The binder covers a largely helical face of FliS, a bacterial flagellar secretion chaperone, where nonpolar side chains lie among charged and polar ones.

The target sequence is: MVNAAYAVNAYTQTKVTTAYNPVDLIIMLYDGATDFLEKAATAIKMKEVVVKIKYIDKTMAIIEELLKALNFEVGGEIALNLQNLYLHMMRELVLANAKNDINKINHVISLLRNLREAWVQIRNQV

The starting binder, a 94-residue minibinder, is: NDDDLEKKLKKAEKLVKKMAKKLREIAKVVGKDSVVYKAVYDMFEVAKDAYEDAVDDVENGDADDDDIDAILLMIALILKPLNNVLDILRRRAQ

Co-folded model of the target and the binder:
Amino acid sequence: MVNAAYAVNAYTQTKVTTAYNPVDLIIMLYDGATDFLEKAATAIKMKEVVVKIKYIDKTMAIIEELLKALNFEVGGEIALNLQNLYLHMMRELVLANAKNDINKINHVISLLRNLREAWVQIRNQV
Amino acid sequence: NDDDLEKKLKKAEKLVKKMAKKLREIAKVVGKDSVVYKAVYDMFEVAKDAYEDAVDDVENGDADDDDIDAILLMIALILKPLNNVLDILRRRAQ
Repeated sequence: MVNAAYAVNAYTQTKVTTAYNPVDLIIMLYDGATDFLEKAATAIKMKEVVVKIKYIDKTMAIIEELLKALNFEVGGEIALNLQNLYLHMMRELVLANAKNDINKINHVISLLRNLREAWVQIRNQV
Repeated sequence: NDDDLEKKLKKAEKLVKKMAKKLREIAKVVGKDSVVYKAVYDMFEVAKDAYEDAVDDVENGDADDDDIDAILLMIALILKPLNNVLDILRRRAQ
């Protein structure tokens, strides 16, 4: 558990000095958020309340960063759709935290995975 | 320590009231029927309901100090990101 937190931090902050394209950074954030949510779901099963709250809070922070990074000048309707989806994820996580609802956590994970795939396809296009 | 608990509840009350005011302001800008408003309102309502439950537990003498501290922590962890999101939404609506 301690090593997992360190690894996630290194993943999200690794190579800050390299020229990452923005899509790679978005994918890294989605992967970090998914990893945190898997840990939160496990914490619910194990009835470890503080661990659950910790990992949901870390996920919420990542989604906040994704919200801040949206570029409405260039992104238009895509940026608006992403904002609405990120807010939906945050709402689901607040409810999951309050009600120990693993289904809502898994729902957010599925949304992150679907979005991740879309970003991977964008990255692969010439 | 009852004095500390009462101070924590008053602090939580102030945060809930501040957030309610921000929500009313955002409703005027994005509209109460918008997907944006419904999402942030639902988040706020979870924190408000948890606060009211904590107050009820204290008033009924059912409160364990550690249980109330956990509830207040959860409320703070909802309201902190909600406040940041509301500020982002306000700036984008301008």

All structures here are models, and every effect on binding is predicted from them rather than measured. The binder meets the target with its second and third helices. Each round makes one substitution in the template, meaning the best design so far.

What Asp42 to Lys produces, in the prediction, is much weaker binding. In the template, this second-helix aspartate lies against the target's Arg91 and forms a salt bridge with it. The lysine variant cannot be placed on the target with confidence, plausibly because an attraction has become a repulsion between positive charges. Asp42 stays.

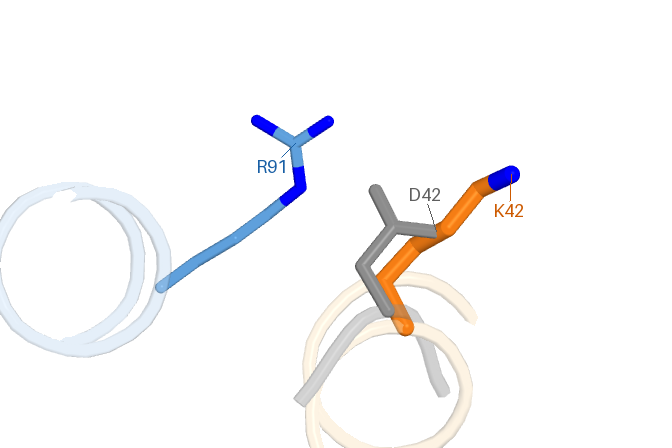
Asp42 to Lys is shown by the target's Arg91, with the old side chain gray, the new one orange and target residues blue. Only one of the repeated predictions is pictured each time, with dashes for its possible hydrogen bonds; the text goes by what most predictions agree on, which may be fewer bonds.

The complex with the Ala39 to Thr variant is predicted to hold more tightly than the template's. Alanine, a helical turn before Asp42, only grazes the target's Leu87 and Arg91, whereas threonine rests against both. Its slightly larger, branched side chain probably fills a small gap. This variant becomes the template.

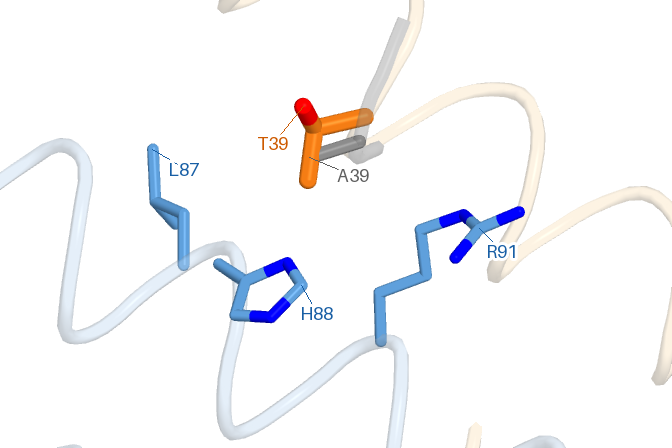
Ala39 to Thr is shown with the target's Leu87, His88 and Arg91.

When it comes to Met74 to Leu, in the third helix, predicted binding gets worse. Methionine lies against the target's Asn97 and Ala98, but the branched leucine merely brushes these and Val94. Farther along, the binder's Arg92 loses its hydrogen bonds to the target backbone, so the cost may not be purely local. Met74 is retained.

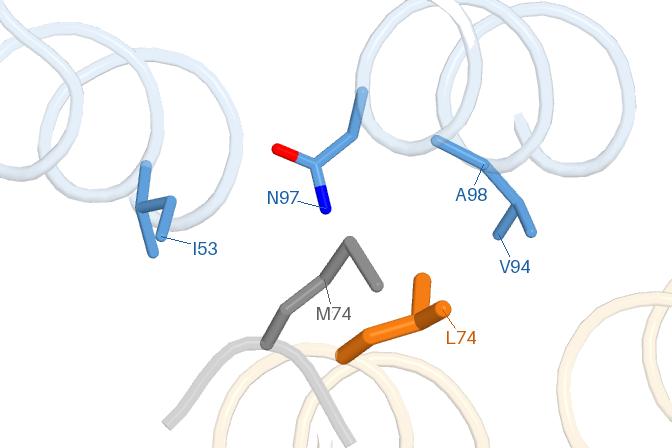
Met74 to Leu is shown with the target's Ile53, Val94, Asn97 and Ala98.

Leu73 to Glu likely makes a looser binder than the template. Both side chains pack against the target's Ile53, but glutamate brings a charge to a nonpolar partner that cannot compensate it for lost water. That may be the penalty, along with the neighbouring Met74 losing touch with the target's Asn97. The template keeps leucine.

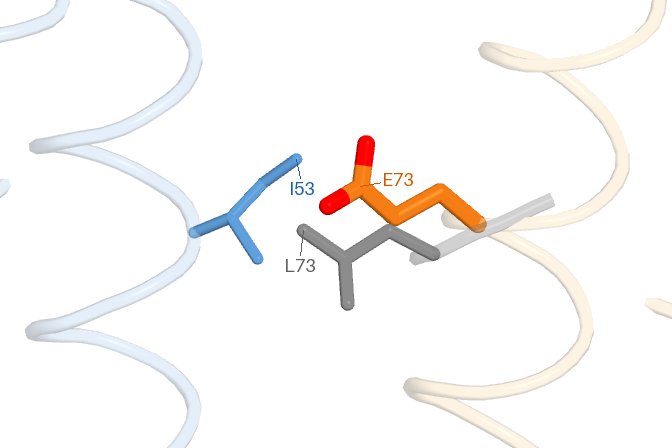
Leu73 to Glu is shown with the target's Ile53.

Consider Ile88 to Gln, which is computed to worsen binding greatly. Late in the third helix, isoleucine leans on the target's Lys68. Glutamine instead forms hydrogen bonds to the target's Gln83 and the backbone of Leu67. Contacts shift elsewhere too: among other changes, the binder's Lys80 gains a salt bridge to the target's Asp57, while Asn84 loses its hydrogen bond to the target's Glu64. The new polar bonds apparently fail to repay the lost packing, and Ile88 stays.

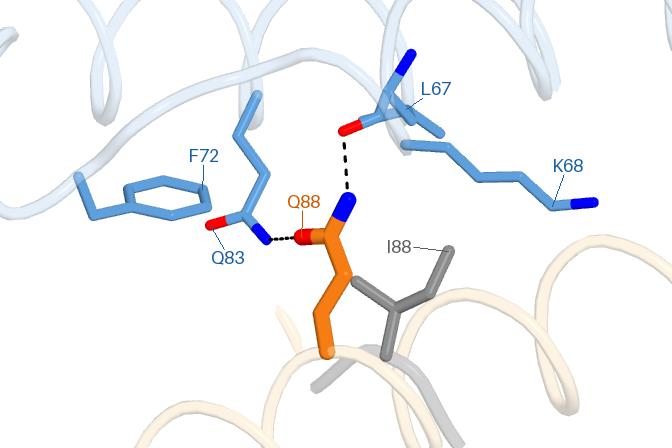
Ile88 to Gln is shown with the target's Leu67, Lys68, Phe72 and Gln83.

What Val46 to Trp yields is far weaker predicted binding. This second-helix valine nestles against the target's Val94 and Leu95, and with tryptophan no reliable arrangement of the complex emerges. The large indole ring is presumably too bulky for the space, however well its nonpolar character suits the site. Valine remains.

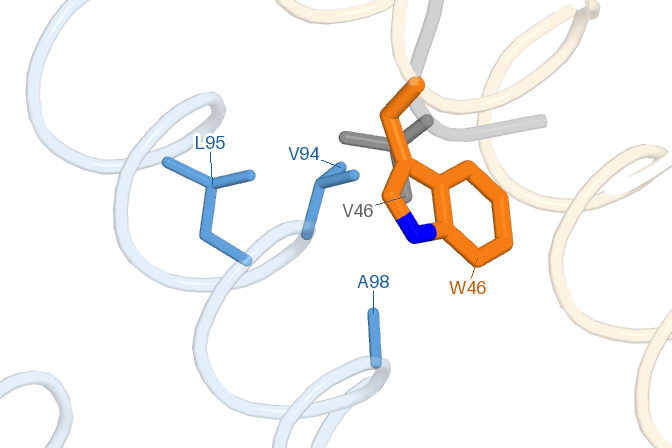
Val46 to Trp is shown with the target's Val94, Leu95 and Ala98.

The Asn84 to Lys variant is expected to bind the target less tightly than the template does. The third-helix asparagine forms a hydrogen bond to the target's Glu64, and lysine replaces it with packing and a salt bridge to the same residue. The contacts alone do not explain the loss, though fixing a long, flexible side chain in place can cost more than a salt bridge returns. Asn84 is kept.

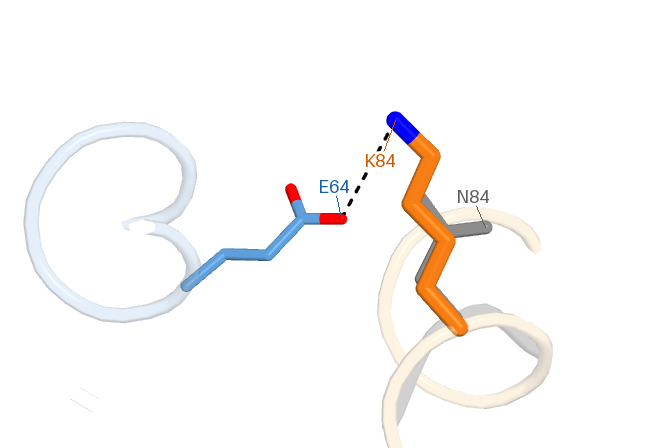
Asn84 to Lys is shown with the target's Glu64.

With Ala70 to Phe, modelled binding gets worse. Alanine, early in the third helix, scarcely reaches the target's Val49 and Ile53, while phenylalanine packs against Ile53. Added contact is evidently no guarantee of improvement, and the ring may be awkward to accommodate here. The template is unchanged.

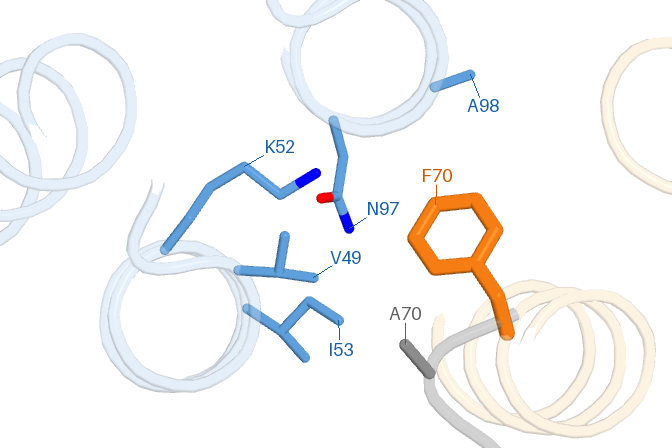
Ala70 to Phe is shown with the target's Val49, Lys52, Ile53, Asn97 and Ala98.

Arg92 to Leu likely makes a much looser binder. At the end of the third helix, arginine packs on the target's Phe72 and donates hydrogen bonds to Gln83 and the backbone of Leu67, Lys68 and Leu70. Leucine preserves only the Phe72 contact, since its side chain cannot form hydrogen bonds. Some new packing elsewhere seems unable to replace this polar network, and Arg92 stays.

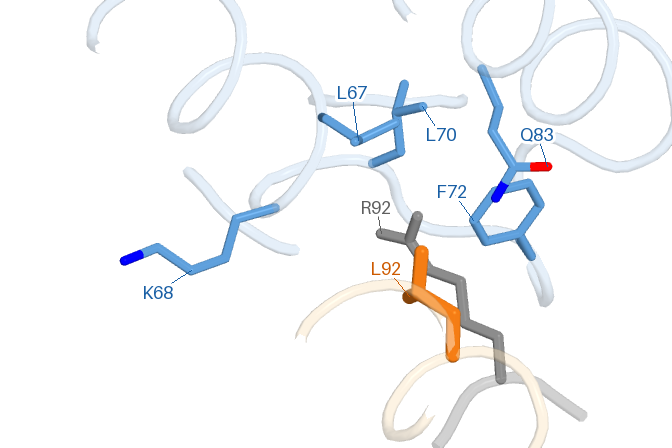
Arg92 to Leu is shown with the target's Leu67, Lys68, Leu70, Phe72 and Gln83.

Consider Met74 to Ile, which tends to worsen binding in the model. Isoleucine packs against the target's Ile53 but gives up methionine's contacts with Asn97 and Ala98. Together with the leucine result, this suggests that nonpolar character alone is insufficient here and that reaching the target's Asn97 may matter. Methionine is again retained.

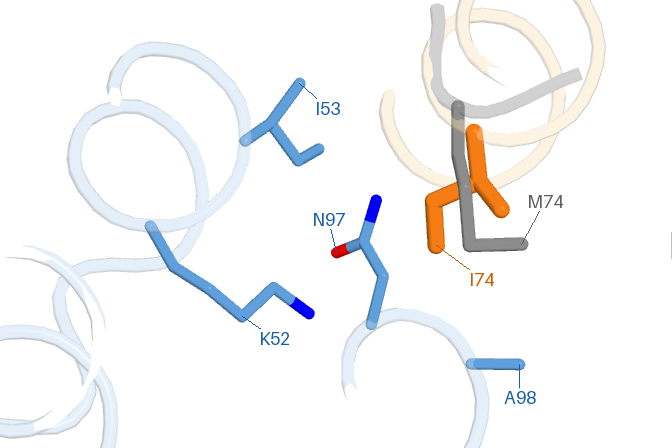
Met74 to Ile is shown with the target's Lys52, Ile53, Asn97 and Ala98.

What Ala50 to Leu produces is much tighter predicted binding. Alanine, a turn beyond Val46 in the second helix, has no consistent contact with the target. Leucine reaches the target's Ala98, while the binder's Met74 trades that residue for the target's Ile53. The two side chains probably cover the nonpolar surface more fully together. This variant, carrying Thr39 and Leu50, becomes the template.

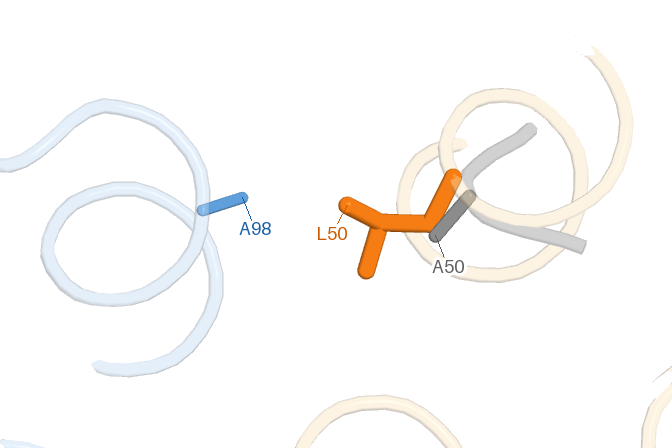
Ala50 to Leu is shown with the target's Ala98.

The complex with the Leu50 to Arg variant is predicted to be far weaker than the new template's. Where leucine sits against the target's Ala98, arginine hardly makes contact, and its charge finds no partner on the target. The earlier gain therefore seems to depend on nonpolar bulk rather than length alone. Leu50 stays.

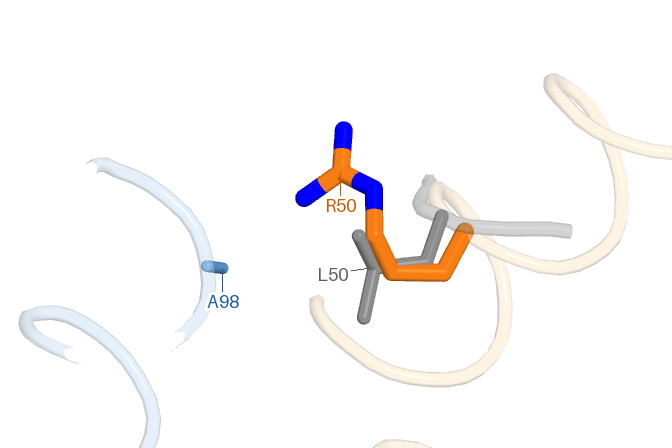
Leu50 to Arg is shown with the target's Ala98.

When it comes to Met74 to Asn, predicted binding stays about where it was. Methionine now packs on the target's Ile53 and Asn97; asparagine keeps the first contact and forms a hydrogen bond to the second, again pointing to Asn97 as a useful partner. Elsewhere, the binder's Leu77 and Leu89 gain packing, while Val46 and Leu50 lose some. These changes may roughly cancel, and the template keeps Met74.

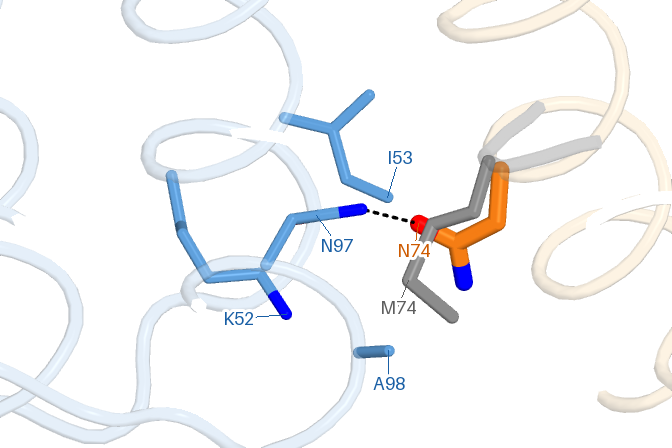
Met74 to Asn is shown with the target's Lys52, Ile53, Asn97 and Ala98.

Ile78 to Val likely loosens binding relative to the template. Both residues pack from the third helix onto the target's Val94, so the contacts show no clear cause. Valine is one carbon smaller and may simply fill the space less well. Ile78 is kept.

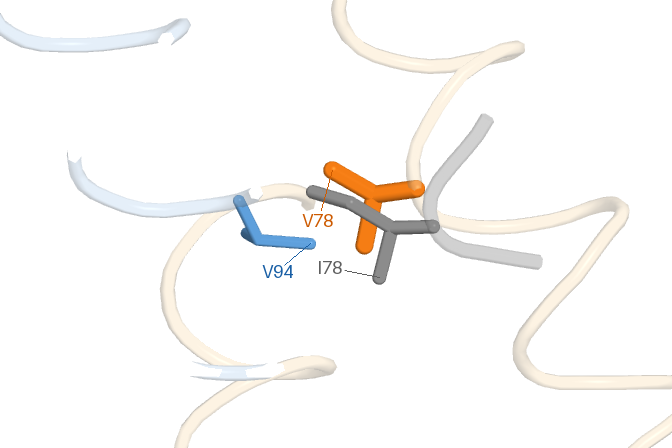
Ile78 to Val is shown with the target's Val94.

Consider Arg92 to Gln, which is computed to worsen binding. In the current template's model, arginine packs on the target's Phe72 and forms a hydrogen bond to Gln83. Glutamine does both and also bonds to the backbone of the target's Leu67, so the contacts leave the decline unexplained. Arginine's charge or reach, which both leucine and glutamine lack, may matter. Arg92 remains.

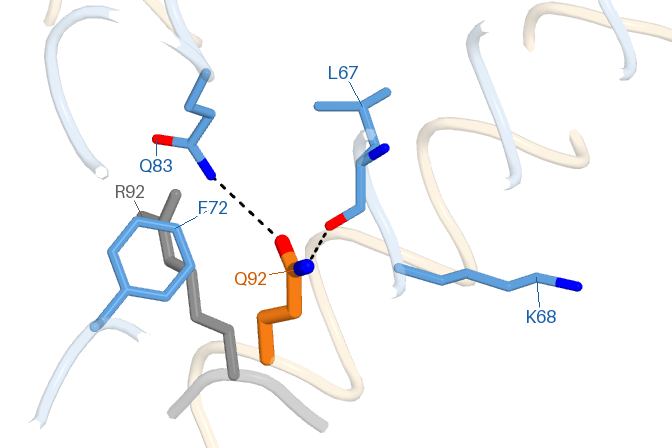
Arg92 to Gln is shown with the target's Leu67, Lys68, Phe72 and Gln83, with the old binder laid onto the new pose.

What Pro81 to Arg produces is tighter predicted binding. Proline, midway along the third helix, only skims the target's Met60, Glu64 and Met90. Arginine forms salt bridges with the target's Asp57 and Glu64 and packs against Met60 and Ala61, while the binder's Met74 regains the target's Ala98. A long stem with a positive tip seems well matched to this nonpolar patch flanked by acids, and removing proline may also steady the helix. The substitution is carried forward.

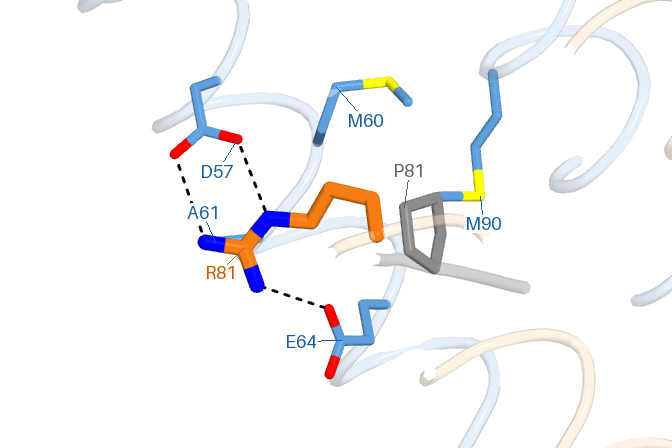
Pro81 to Arg is shown with the target's Asp57, Met60, Ala61, Glu64 and Met90.

The best design thus combines Ala39 to Thr, Ala50 to Leu and Pro81 to Arg. Its interface is modelled with confidence, and it is predicted to bind far better than the starting binder.

Its sequence is: NDDDLEKKLKKAEKLVKKMAKKLREIAKVVGKDSVVYKTVYDMFEVAKDLYEDAVDDVENGDADDDDIDAILLMIALILKRLNNVLDILRRRAQ

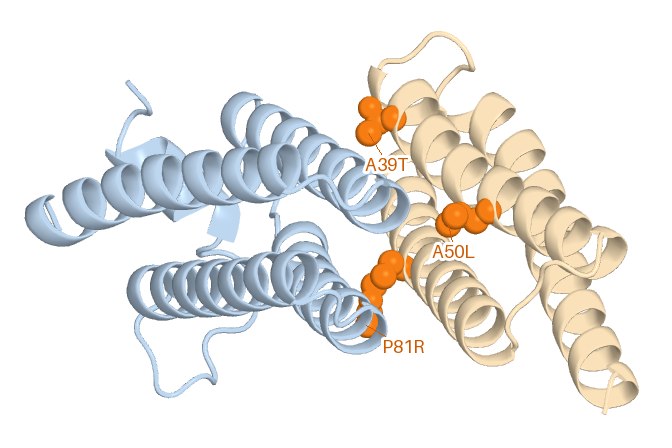
The whole final complex is shown with the target pale blue, the binder pale orange and the side chains that differ from the start as orange spheres.

For this target, the predictions favor closely fitted, mostly nonpolar packing. On the binder's second helix, Val36, Thr39, Met43, Val46 and Leu50 follow the target from Leu87 to Ala98. On the third, Leu73 covers the target's Ile53, Ile78 meets Val94, and Val85 and Ile88 lie against Leu67. Binder position 74 does best with a side chain that engages the target's Asn97, either methionine or asparagine.

Around this packing, the models favor specific polar partners on the binder: aspartate at 42 for the target's Arg91, arginine at 81 for Asp57 and Glu64, asparagine at 84 for Glu64, and arginine at 92 for Gln83 and the backbone near Leu67. They disfavor lysine at binder positions 42 and 84, large rings at 46 and 70, a smaller residue at 78, and charged or polar replacements at 50, 73 and 88.